The surface that the binder covers is mixed: an exposed strand edge, the loop leading into it, a neighboring helix and a nearby loop. It offers backbone groups for pairing, a few greasy patches, and both positive and negative charges. It belongs to a STAS domain-containing protein from Paracoccaceae, and the binder is a nanobody. Nothing here was measured: structures are modelled, and each effect is called from how favorably a structure prediction model rates the interface.

Target sequence: MPLSCWNERGTGELPSDHLFHGGRMTTLALAPRLDLMHAEHACTEIRACAGQDLVLDAGRVTHLGALGLQILLAAARSWRDAGLALTISPRSTAFDDALVLFGLPLAALQSEGVA
Starting nanobody: EVQLLESGGGLVQAGDSLRLSCAASGRTDSLYVAGWFRQAPGKEREFVAAINLLDGNTYYADSVKGRFTISRDNAKNTVYLQMNSLKPEDTAIYYCAASPVKYDGGGFRPSDFKYWGQGTQVTVSS

Predicted starting complex, target first:
Amino acid sequence: MPLSCWNERGTGELPSDHLFHGGRMTTLALAPRLDLMHAEHACTEIRACAGQDLVLDAGRVTHLGALGLQILLAAARSWRDAGLALTISPRSTAFDDALVLFGLPLAALQSEGVA
Amino acid sequence: EVQLLESGGGLVQAGDSLRLSCAASGRTDSLYVAGWFRQAPGKEREFVAAINLLDGNTYYADSVKGRFTISRDNAKNTVYLQMNSLKPEDTAIYYCAASPVKYDGGGFRPSDFKYWGQGTQVTVSS
């Protein structure tokens, strides 16, 4: 069940019209629930921040399911391909518990970018 | 997908107080920052106050510090601006703004906010 937000050739090009906000750190708050009903909205919001280093604040996440994880994995791949940093911080206990449940290391959901 | 509705504007005398409200509806559970801007006739929209909806930290333009207070009621998805000791130069259309994205460093710019209300007029007569 792929999400349409990342099913096109999204790894090829991210929108560049959002590249600069004065060189400031950009942080996007993830919604509390990242399930089927909310996953595509989260994907859209993450893609709107493309072209820059990004922090995802997962501190209020209460539910992270398989679709939410697919979105975050795809985002990490896209940021990695672009050479940009993607960090998930802070994280709720529920977020970290979901990573354990699905057997995923945090590093799989992040990108260090290039210096 | 987020709609903001301001209320509470009106005509008051210098020295009076007024409270503005901004009710958010739609997909509000990812909003990170909310704030108020104002625009006097012939001038650019200028920052007034902002609040981080997660940690509660507040920020004010120098021209309103000590007179205006921004606050929130997360249960009602509403942000308030309490305006005390109003002056004629506070006369403007006041706009509520909100965004799921926060930018650290620098000030608050209108371009930093994704969602905007329609505005409410505040007129302070001398």
């Amino acid at each position: 069940m792929p999400l349409s937000c990342w099913n096109e050739r999204g790894t090829g090009e991210l929108p560049s019209d959002h590249l600069f906000h004065g060189g400031r750190m950009t942080t996007l708050a993830l919604a509390p629930r990242l399930d089927l009903m909310h996953a595509e909205h989260a994907c859209t919001e993450i893609r709107a921040c493309a072209g820059q280093d990004l922090v995802l604040d997962a501190g209020r996440v209460t539910h992270l399911g398989a679709l939410g994880l697919q979105i975050l994995l795809a985002a990490a791949r896209s940021w990695r391909d672009a050479g940009l940093a993607l960090t998930i911080s802070p994280r709720s206990t529920a977020f970290d518990d979901a990573l354990v449940l699905f057997g995923l290391p945090l590093a799989a959901l992040q990108s260090e970018g290039v210096a | 997908e987020v709609q903001l509705l301001e209320s509470g504007g009106g005509l008051v005398q210098a020295g009076d107080s007024l409270r503005l409200s901004c009710a958010a509806s739609g997909r509000t559970d990812s909003l990170y920052v909310a704030g108020w801007f104002r625009q006097a006739p012939g001038k650019e929209r200028e920052f007034v106050a902002a609040i981080n909806l997660l940690d509660g930290n507040t920020y004010y333009a120098d021209s309103v510090k000590g007179r205006f207070t921004i606050s929130r009621d997360n249960a009602k998805n509403t942000v308030y601006l309490q305006m005390n000791s109003l002056k004629p130069e506070d006369t403007a259309i006041y706009y509520c703004a909100a965004s799921p994205v926060k930018y650290d460093g620098g000030g608050f710019r209108p371009s930093d906010f994704k969602y905007w209300g329609q505005g409410t007029q505040v007129t302070v007569s001398s």

Residues are numbered sequentially along each chain. On the target, Arg24 and Met25 lie in the loop before the strand Thr26 to Ala29; His38, His41 and Glu45 lie on the helix; Asp57 and Arg60 sit close by. In the starting model, the binder's CDR3 runs along the strand, pairing backbone to backbone with Met25, Thr27 and Ala29. CDR1 reaches the helix and Arg60, and CDR2 adds Leu54 against Arg60. This start is the first reference. A candidate replaces it only if predicted to be better.

What happens if R27Y/Y103H is made? In CDR1, Arg27 hydrogen-bonds to target His41 and lies against it. In CDR3, Tyr103 hydrogen-bonds to target His21 and also touches Arg24 and Thr26.
Prediction: the pair is predicted to destabilize the complex strongly, so the reference stays. The model settles on no reliable placement for the binder, so there are no new contacts to read, and the cause stays open.

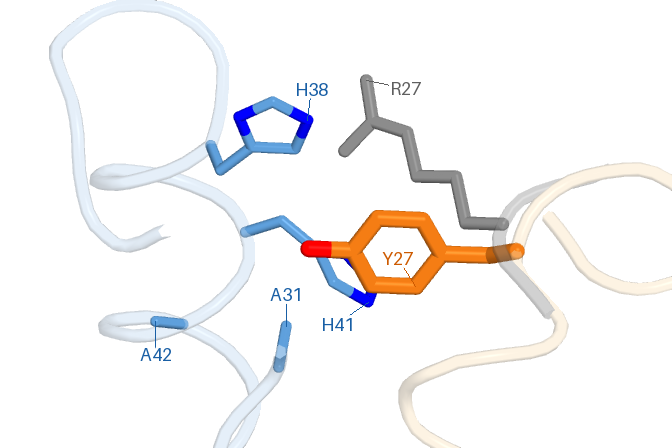
R27Y laid onto the earlier design's pose, with the old side chain gray, the new one orange, and target residues Ala31, His38, His41 and Ala42 blue. Here and below, any dashes link polar atoms that lie close in one sampled model; the text follows the consensus of the predictions, so the two can differ.

Can three substitutions, Y32H/K102F/G107Y, work together? Tyr32 in CDR1 hydrogen-bonds to target Asp57 and touches Thr27, Leu28 and Ala29. In CDR3, Lys102 pairs with target Thr27 through its backbone, and Gly107 makes a backbone hydrogen bond to Arg24.
Prediction: this candidate is predicted to bind much more tightly, and all three substitutions enter the reference. His32 now hydrogen-bonds to the backbone of target Thr27, and Phe102 keeps the backbone pairing. Tyr107 keeps its backbone bond and adds a side-chain hydrogen bond and contact with Arg24. A likely contributor is that Tyr107 brings an aromatic, polar side chain where glycine has none, but the three effects cannot be separated.

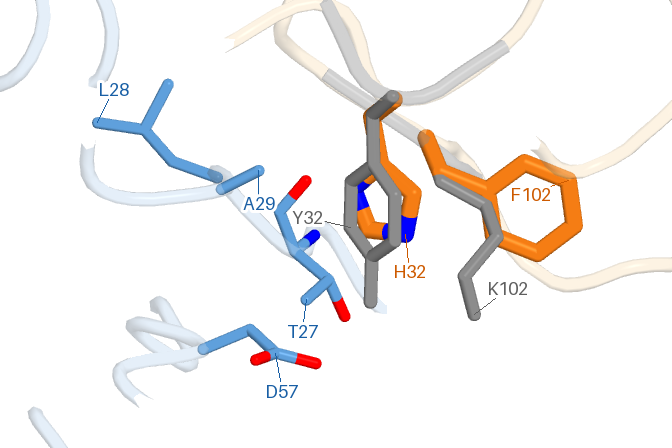
Y32H and K102F beside target residues Thr27, Leu28, Ala29 and Asp57.

Does D29Q/Y107H suit the new reference? Asp29 in CDR1 touches target Pro32 and makes a backbone hydrogen bond to Arg60. Tyr107 holds Arg24 through both backbone and side chain.
Prediction: the candidate is predicted to destabilize the complex by a wide margin, and the reference is unchanged. No dependable pose emerges. D29Q removes a negative charge near Arg60, which may matter, but the model cannot say which substitution does the damage.

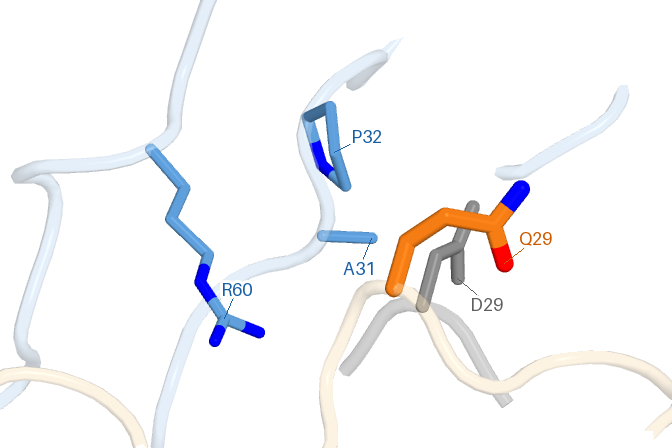
D29Q beside target residues Ala31, Pro32 and Arg60.

Would more tyrosine help, as L53Y/F102Y? Leu53 in CDR2 only grazes target Arg60, while Phe102 pairs with Thr27 through its backbone.
Prediction: this candidate is predicted to bind more weakly, so neither substitution is kept. Tyr53 has no lasting contact with the target. Tyr102 preserves the backbone pairing, and binder Asp104 even gains a side-chain hydrogen bond to the backbone of Met25. These contacts do not explain the loss.

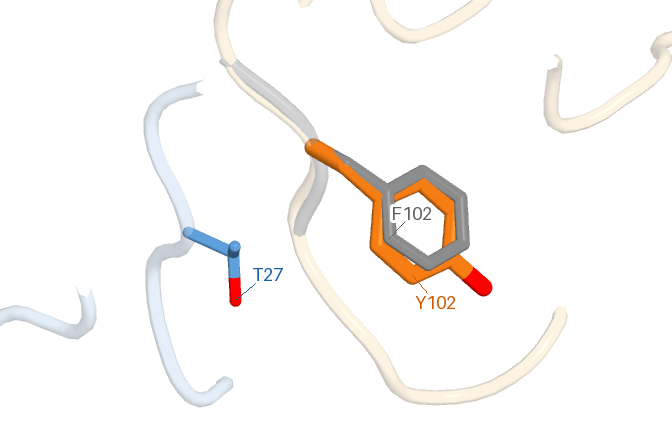
F102Y beside target residue Thr27.

Could new charges pay off in P100R/Y107D? Pro100 in CDR3 touches target Leu28 and Glu45 and pairs with the backbone of Ala29. Tyr107 contacts Arg24 and hydrogen-bonds to it.
Prediction: the pair is predicted to bind more weakly, and the reference stands. Both newcomers find partners: Arg100 forms a salt bridge with Glu45, and Asp107 forms one with Arg24. Yet Arg100 no longer touches Leu28, and Asp107 lacks tyrosine's aromatic ring. The likely lesson is that these salt bridges do not make up for the lost contact, though the share of each substitution is unknown.

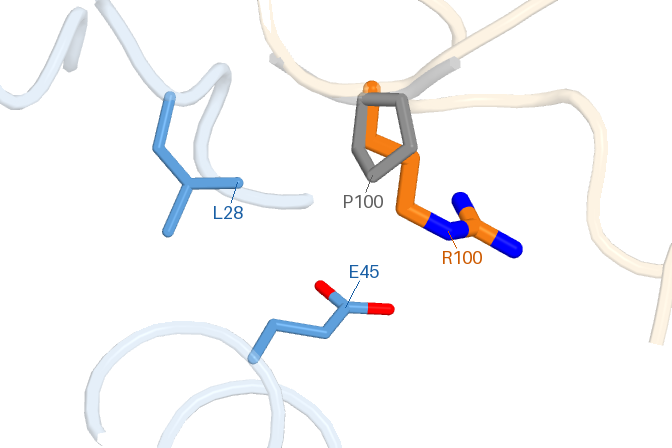
P100R beside target residues Leu28 and Glu45.

What about R27I/P100I/R109Y? In the reference, Arg27 rests on target His41, and Pro100 touches Leu28 and Glu45. Arg109 in CDR3 hydrogen-bonds to the backbone of Phe20 but lies near the like-charged Arg24.
Prediction: the trio is predicted to destabilize the complex severely, and none of it is carried forward. The binder has no trustworthy placement, so the contacts cannot assign blame. R27I does replace a polar side chain with a purely greasy one beside a histidine, a plausible but unproven handicap.

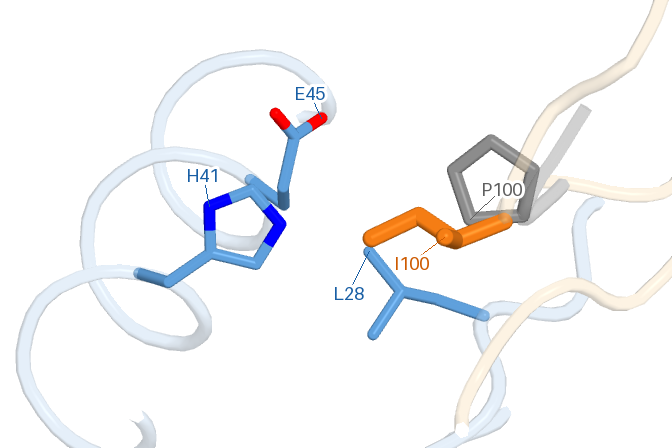
P100I beside target residues Leu28, His41 and Glu45.

How does R27Y/Y103H fare in the current reference, which already carries His32, Phe102 and Tyr107? Arg27 touches target His41; Tyr103 hydrogen-bonds to His21 and touches it along with Arg24 and Thr26.
Prediction: here the pair is predicted to stabilize the complex, and both substitutions join the reference. Tyr27 now lies against both His38 and His41. His103 gives up His21 but hydrogen-bonds to Thr26, and Asp104 gains a side-chain hydrogen bond to the backbone of Met25. Aromatic Tyr27 probably suits the two histidines. The same pair failed in the starting design, so its value appears to depend on the surrounding residues.

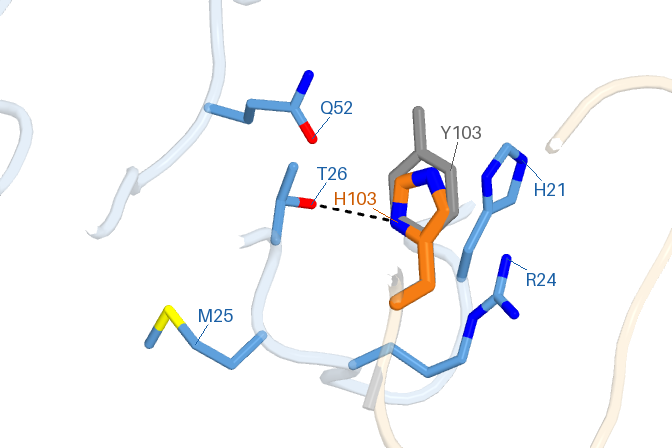
Y103H beside target residues His21, Arg24, Met25, Thr26 and Gln52.

Is polarity welcome in L54Q/K114N? Leu54 in CDR2 covers parts of target Asp57 and Arg60. Lys114, late in CDR3, forms a salt bridge with Glu45.
Prediction: the candidate is predicted to bind more weakly, and the reference remains. Gln54 hydrogen-bonds to Arg60 but loses Asp57, while Asn114 has no stable contact with the target. Backbone hydrogen bonds from Asp29 and Leu31 to Arg60 also vanish. Loss of the positive charge facing Glu45 is a likely part of the cost.

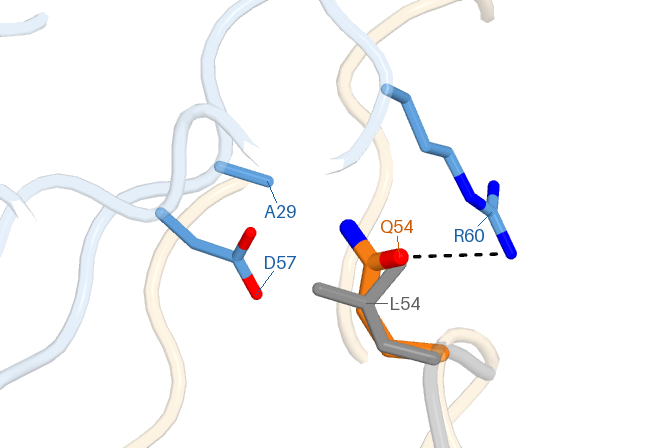
L54Q beside target residues Ala29, Asp57 and Arg60.

What follows from Y27R/S30P/F102S? Tyr27 touches target His38 and His41, Ser30 touches Ala31, and Phe102 pairs with Thr27 through its backbone.
Prediction: the trio is predicted to destabilize the complex greatly, so the reference keeps its residues. The binder shifts on the target. Arg27 loses the helix, and the backbone bonds of Asp29 and Leu31 to Arg60 disappear. Pro30 does gain contacts with Ala29, Pro32 and Arg60, and Ser102 retains its pairing. Losing the aromatic contact at 27 probably hurts, but three changes came together.

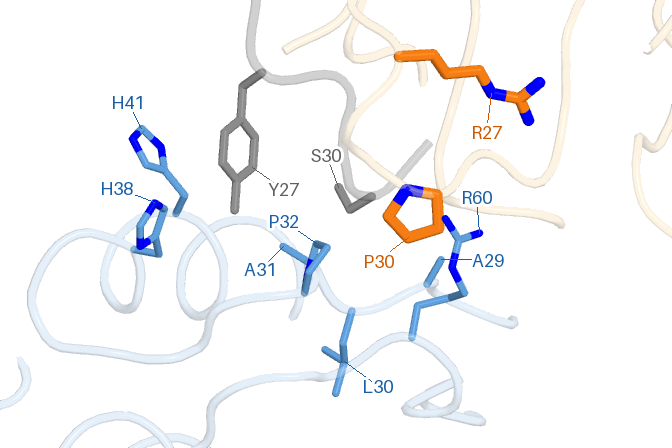
S30P and Y27R beside target residues Ala29, Leu30, Ala31, Pro32, His38, His41 and Arg60.

How much do CDR3 side chains matter? P100G/D104T/Y107G trims three. Pro100 touches target Leu28, Asp104 hydrogen-bonds to the backbone of Met25 and touches that residue, and Tyr107 grips Arg24.
Prediction: this candidate is predicted to bind far more weakly and is set aside. All three positions keep their backbone hydrogen bonds, but the listed side-chain contacts go. The likely reading is that backbone pairing alone is not enough here.

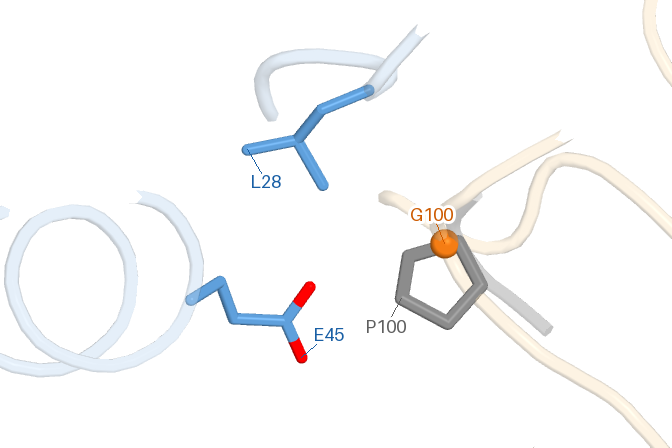
P100G beside target residues Leu28 and Glu45.

Can the loops absorb L31P/L54N/P100T? Leu31 makes a backbone hydrogen bond to target Arg60, Leu54 touches Asp57 and Arg60, and Pro100 touches Leu28.
Prediction: the trio is predicted to destabilize the complex heavily, and the reference is retained. Pro31 loses its bond to Arg60, as expected of a residue whose backbone has no N–H to offer, if that group was the one in use. Asn54 keeps only a faint touch on Asp57. Thr100 gains a hydrogen bond to Glu45, yet Tyr27 loses both histidines.

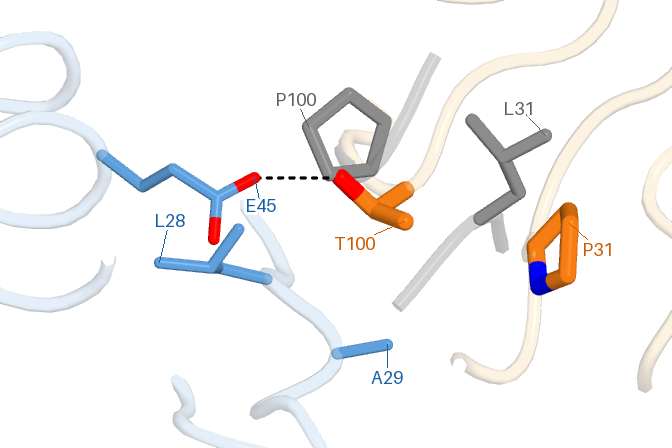
P100T and L31P beside target residues Leu28, Ala29 and Glu45.

Is a smaller change at 31 easier to accept, in L31V/D112T? Leu31 offers its backbone to target Arg60, and Asp112 in CDR3 forms a salt bridge with Arg24.
Prediction: the pair is predicted to destabilize the complex sharply, so neither is adopted. No pose can be relied on. D112T removes the negative charge facing Arg24, a likely penalty, though L31V may contribute.

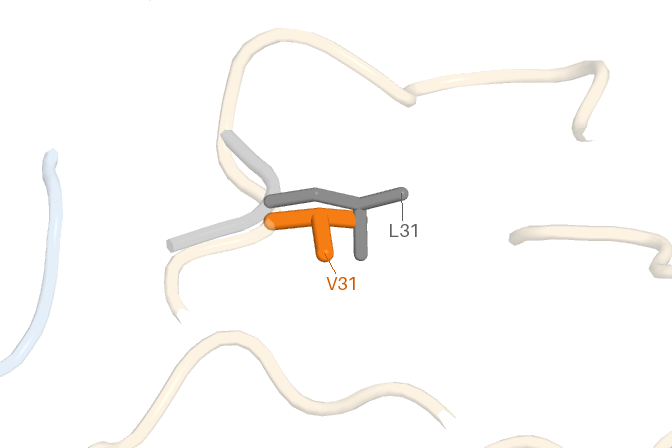
L31V, with no target residue close enough to be drawn.

Does charge alone define the role of these residues? D104E/R109K keeps both charges. Asp104 hydrogen-bonds to the backbone of target Met25 through its side chain, while Arg109 sits near like-charged Arg24.
Prediction: the candidate is predicted to bind more weakly, leaving the reference in place. Glu104 keeps its backbone pairing but loses the side-chain hydrogen bond, and Lys109 still faces Arg24 with the same charge. Glutamate's extra length may be a poor fit.

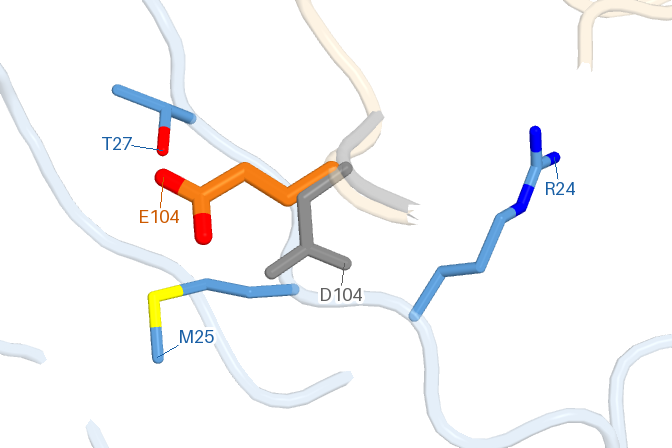
D104E beside target residues Arg24, Met25 and Thr27.

What if charge is removed instead, with D104M/Y107S/R109Q? Asp104 bonds to the backbone of target Met25, Tyr107 contacts Arg24, and Arg109 lies near that same arginine.
Prediction: this candidate is predicted to destabilize the complex to a large degree and is not kept. Met104 and Ser107 hold their backbone bonds but lose the side-chain ones, and Gln109 makes no lasting contact. Relieving the like-charge clash at 109 evidently does not rescue the set; the loss of Tyr107's ring is one likely cost.

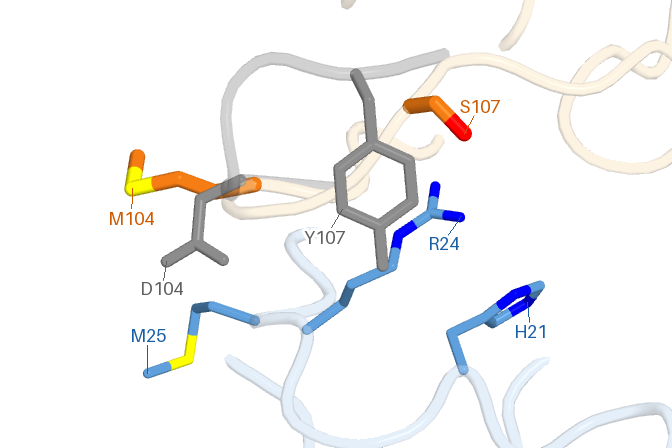
D104M and Y107S beside target residues His21, Arg24 and Met25.

Can S30G/F102L pass as a mild substitution? Ser30 touches target Ala31, and Phe102 pairs with Thr27 through its backbone.
Prediction: it is predicted to bind more weakly, and the reference holds. Gly30 makes only slight contact with Ala29 and Ala31. Leu102 keeps its pairing, but neighboring Asp104 loses its side-chain hydrogen bond to Met25. The cause may be indirect, and the two substitutions cannot be told apart.

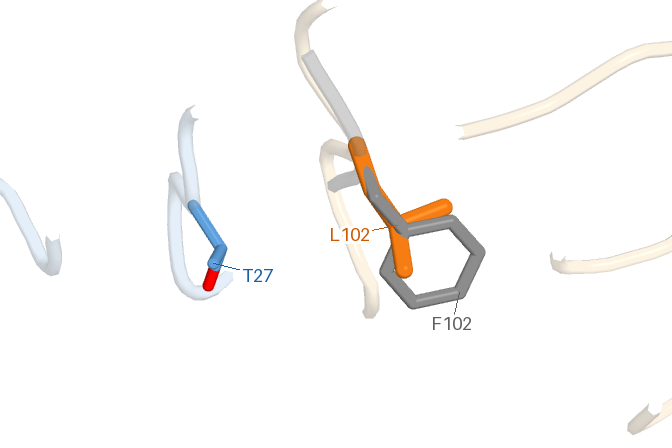
F102L beside target residue Thr27.

Does D104E look different alongside Y115W? Asp104 has its side-chain bond to the backbone of target Met25, and Tyr115, at the end of CDR3, brushes His41 and Glu45.
Prediction: the pair is predicted to bind more weakly, so the reference is untouched. Glu104 again loses the side-chain hydrogen bond, and Trp115 keeps only a light touch on Glu45. The repeated loss at 104 fits a preference for the shorter acid, though never in isolation.

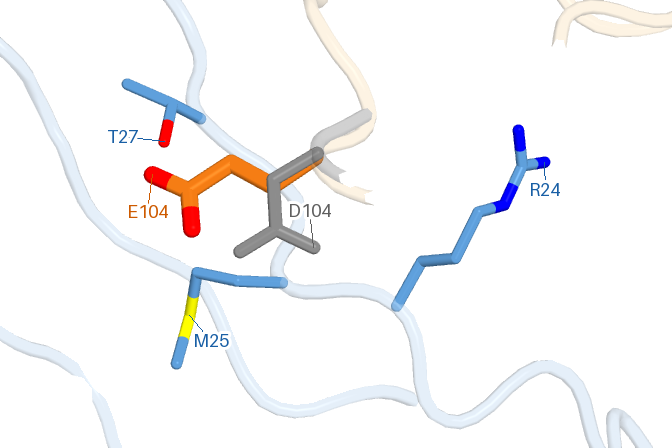
D104E beside target residues Arg24, Met25 and Thr27.

Would H32Y/F102G/Y107G, which restores two starting residues, be tolerated? His32 hydrogen-bonds to the backbone of target Thr27 and touches Ala29, Phe102 pairs with Thr27, and Tyr107 holds Arg24.
Prediction: the trio is predicted to destabilize the complex markedly, and the reference stays. The model finds no convincing pose. Bare glycines at 102 and 107 remove two aromatic side chains, a likely but unseparated cause.

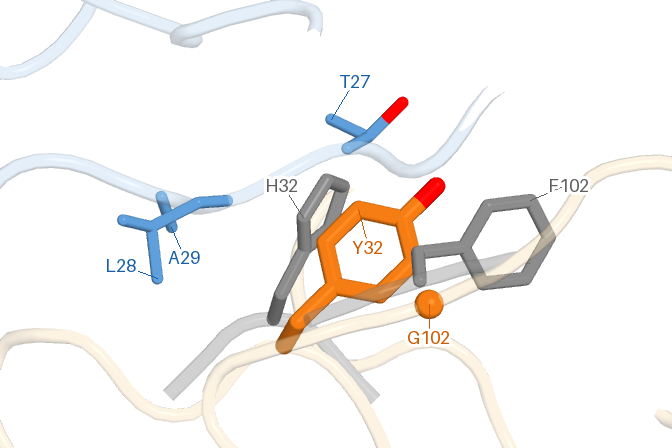
H32Y and F102G beside target residues Thr27, Leu28 and Ala29.

Are greasier side chains useful in V101I/D104V? Val101 in CDR3 touches target Leu28, and Asp104 bonds to the backbone of Met25.
Prediction: the candidate is predicted to bind much more weakly and is rejected. Ile101 leaves Leu28 for Cys49. Val104 keeps its backbone pairing but, having no polar group, cannot replace aspartate's side-chain hydrogen bond. Tyr107 also loses its side-chain bond to Arg24.

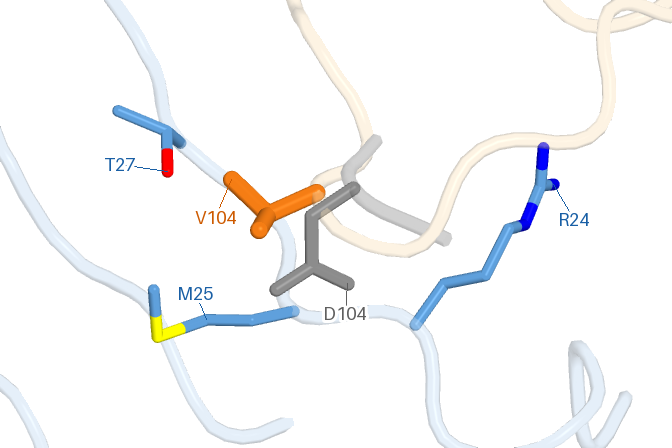
D104V beside target residues Arg24, Met25 and Thr27.

The best design overall is therefore the last reference, carrying R27Y/Y32H/K102F/Y103H/G107Y. It is predicted to bind far more tightly than the start, though whether it binds at all is untested.

Final nanobody: EVQLLESGGGLVQAGDSLRLSCAASGYTDSLHVAGWFRQAPGKEREFVAAINLLDGNTYYADSVKGRFTISRDNAKNTVYLQMNSLKPEDTAIYYCAASPVFHDGGYFRPSDFKYWGQGTQVTVSS

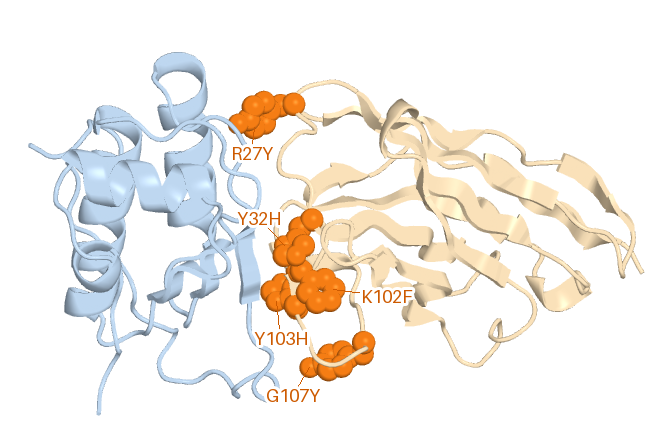
The whole final complex, with the target pale blue, the binder pale orange, and side chains that differ from the start shown as orange spheres.

What does this target want from a binder? The predictions favor a CDR3 that pairs by backbone with Met25, Thr27 and Ala29, supported by fitting side chains. At binder position 107, tyrosine is favored against target Arg24; histidine, aspartate, serine and glycine all appear in weaker candidates, always with other changes. At 104, aspartate is favored, as five candidates replacing it with glutamate, threonine, methionine or valine all score lower. At 100, proline beside Leu28 outlasts arginine, isoleucine, glycine and threonine, again in combinations.

Around the edges, keep an acid at 112 for Arg24 and a positive charge at 114 for Glu45, each tested only once and in company. In CDR1, tyrosine at 27 suits the helix histidines in the final setting, and Asp29 and Leu31 are best left to bond with Arg60 through their backbones. In CDR2, a greasy leucine at 54 is favored over glutamine or asparagine. Phenylalanine at 102 is the safest choice, although its contacts do not show why.

Avoid trading a well-placed side chain for a new salt bridge, stripping CDR3 to glycine, or assuming that a substitution has the same value in every background.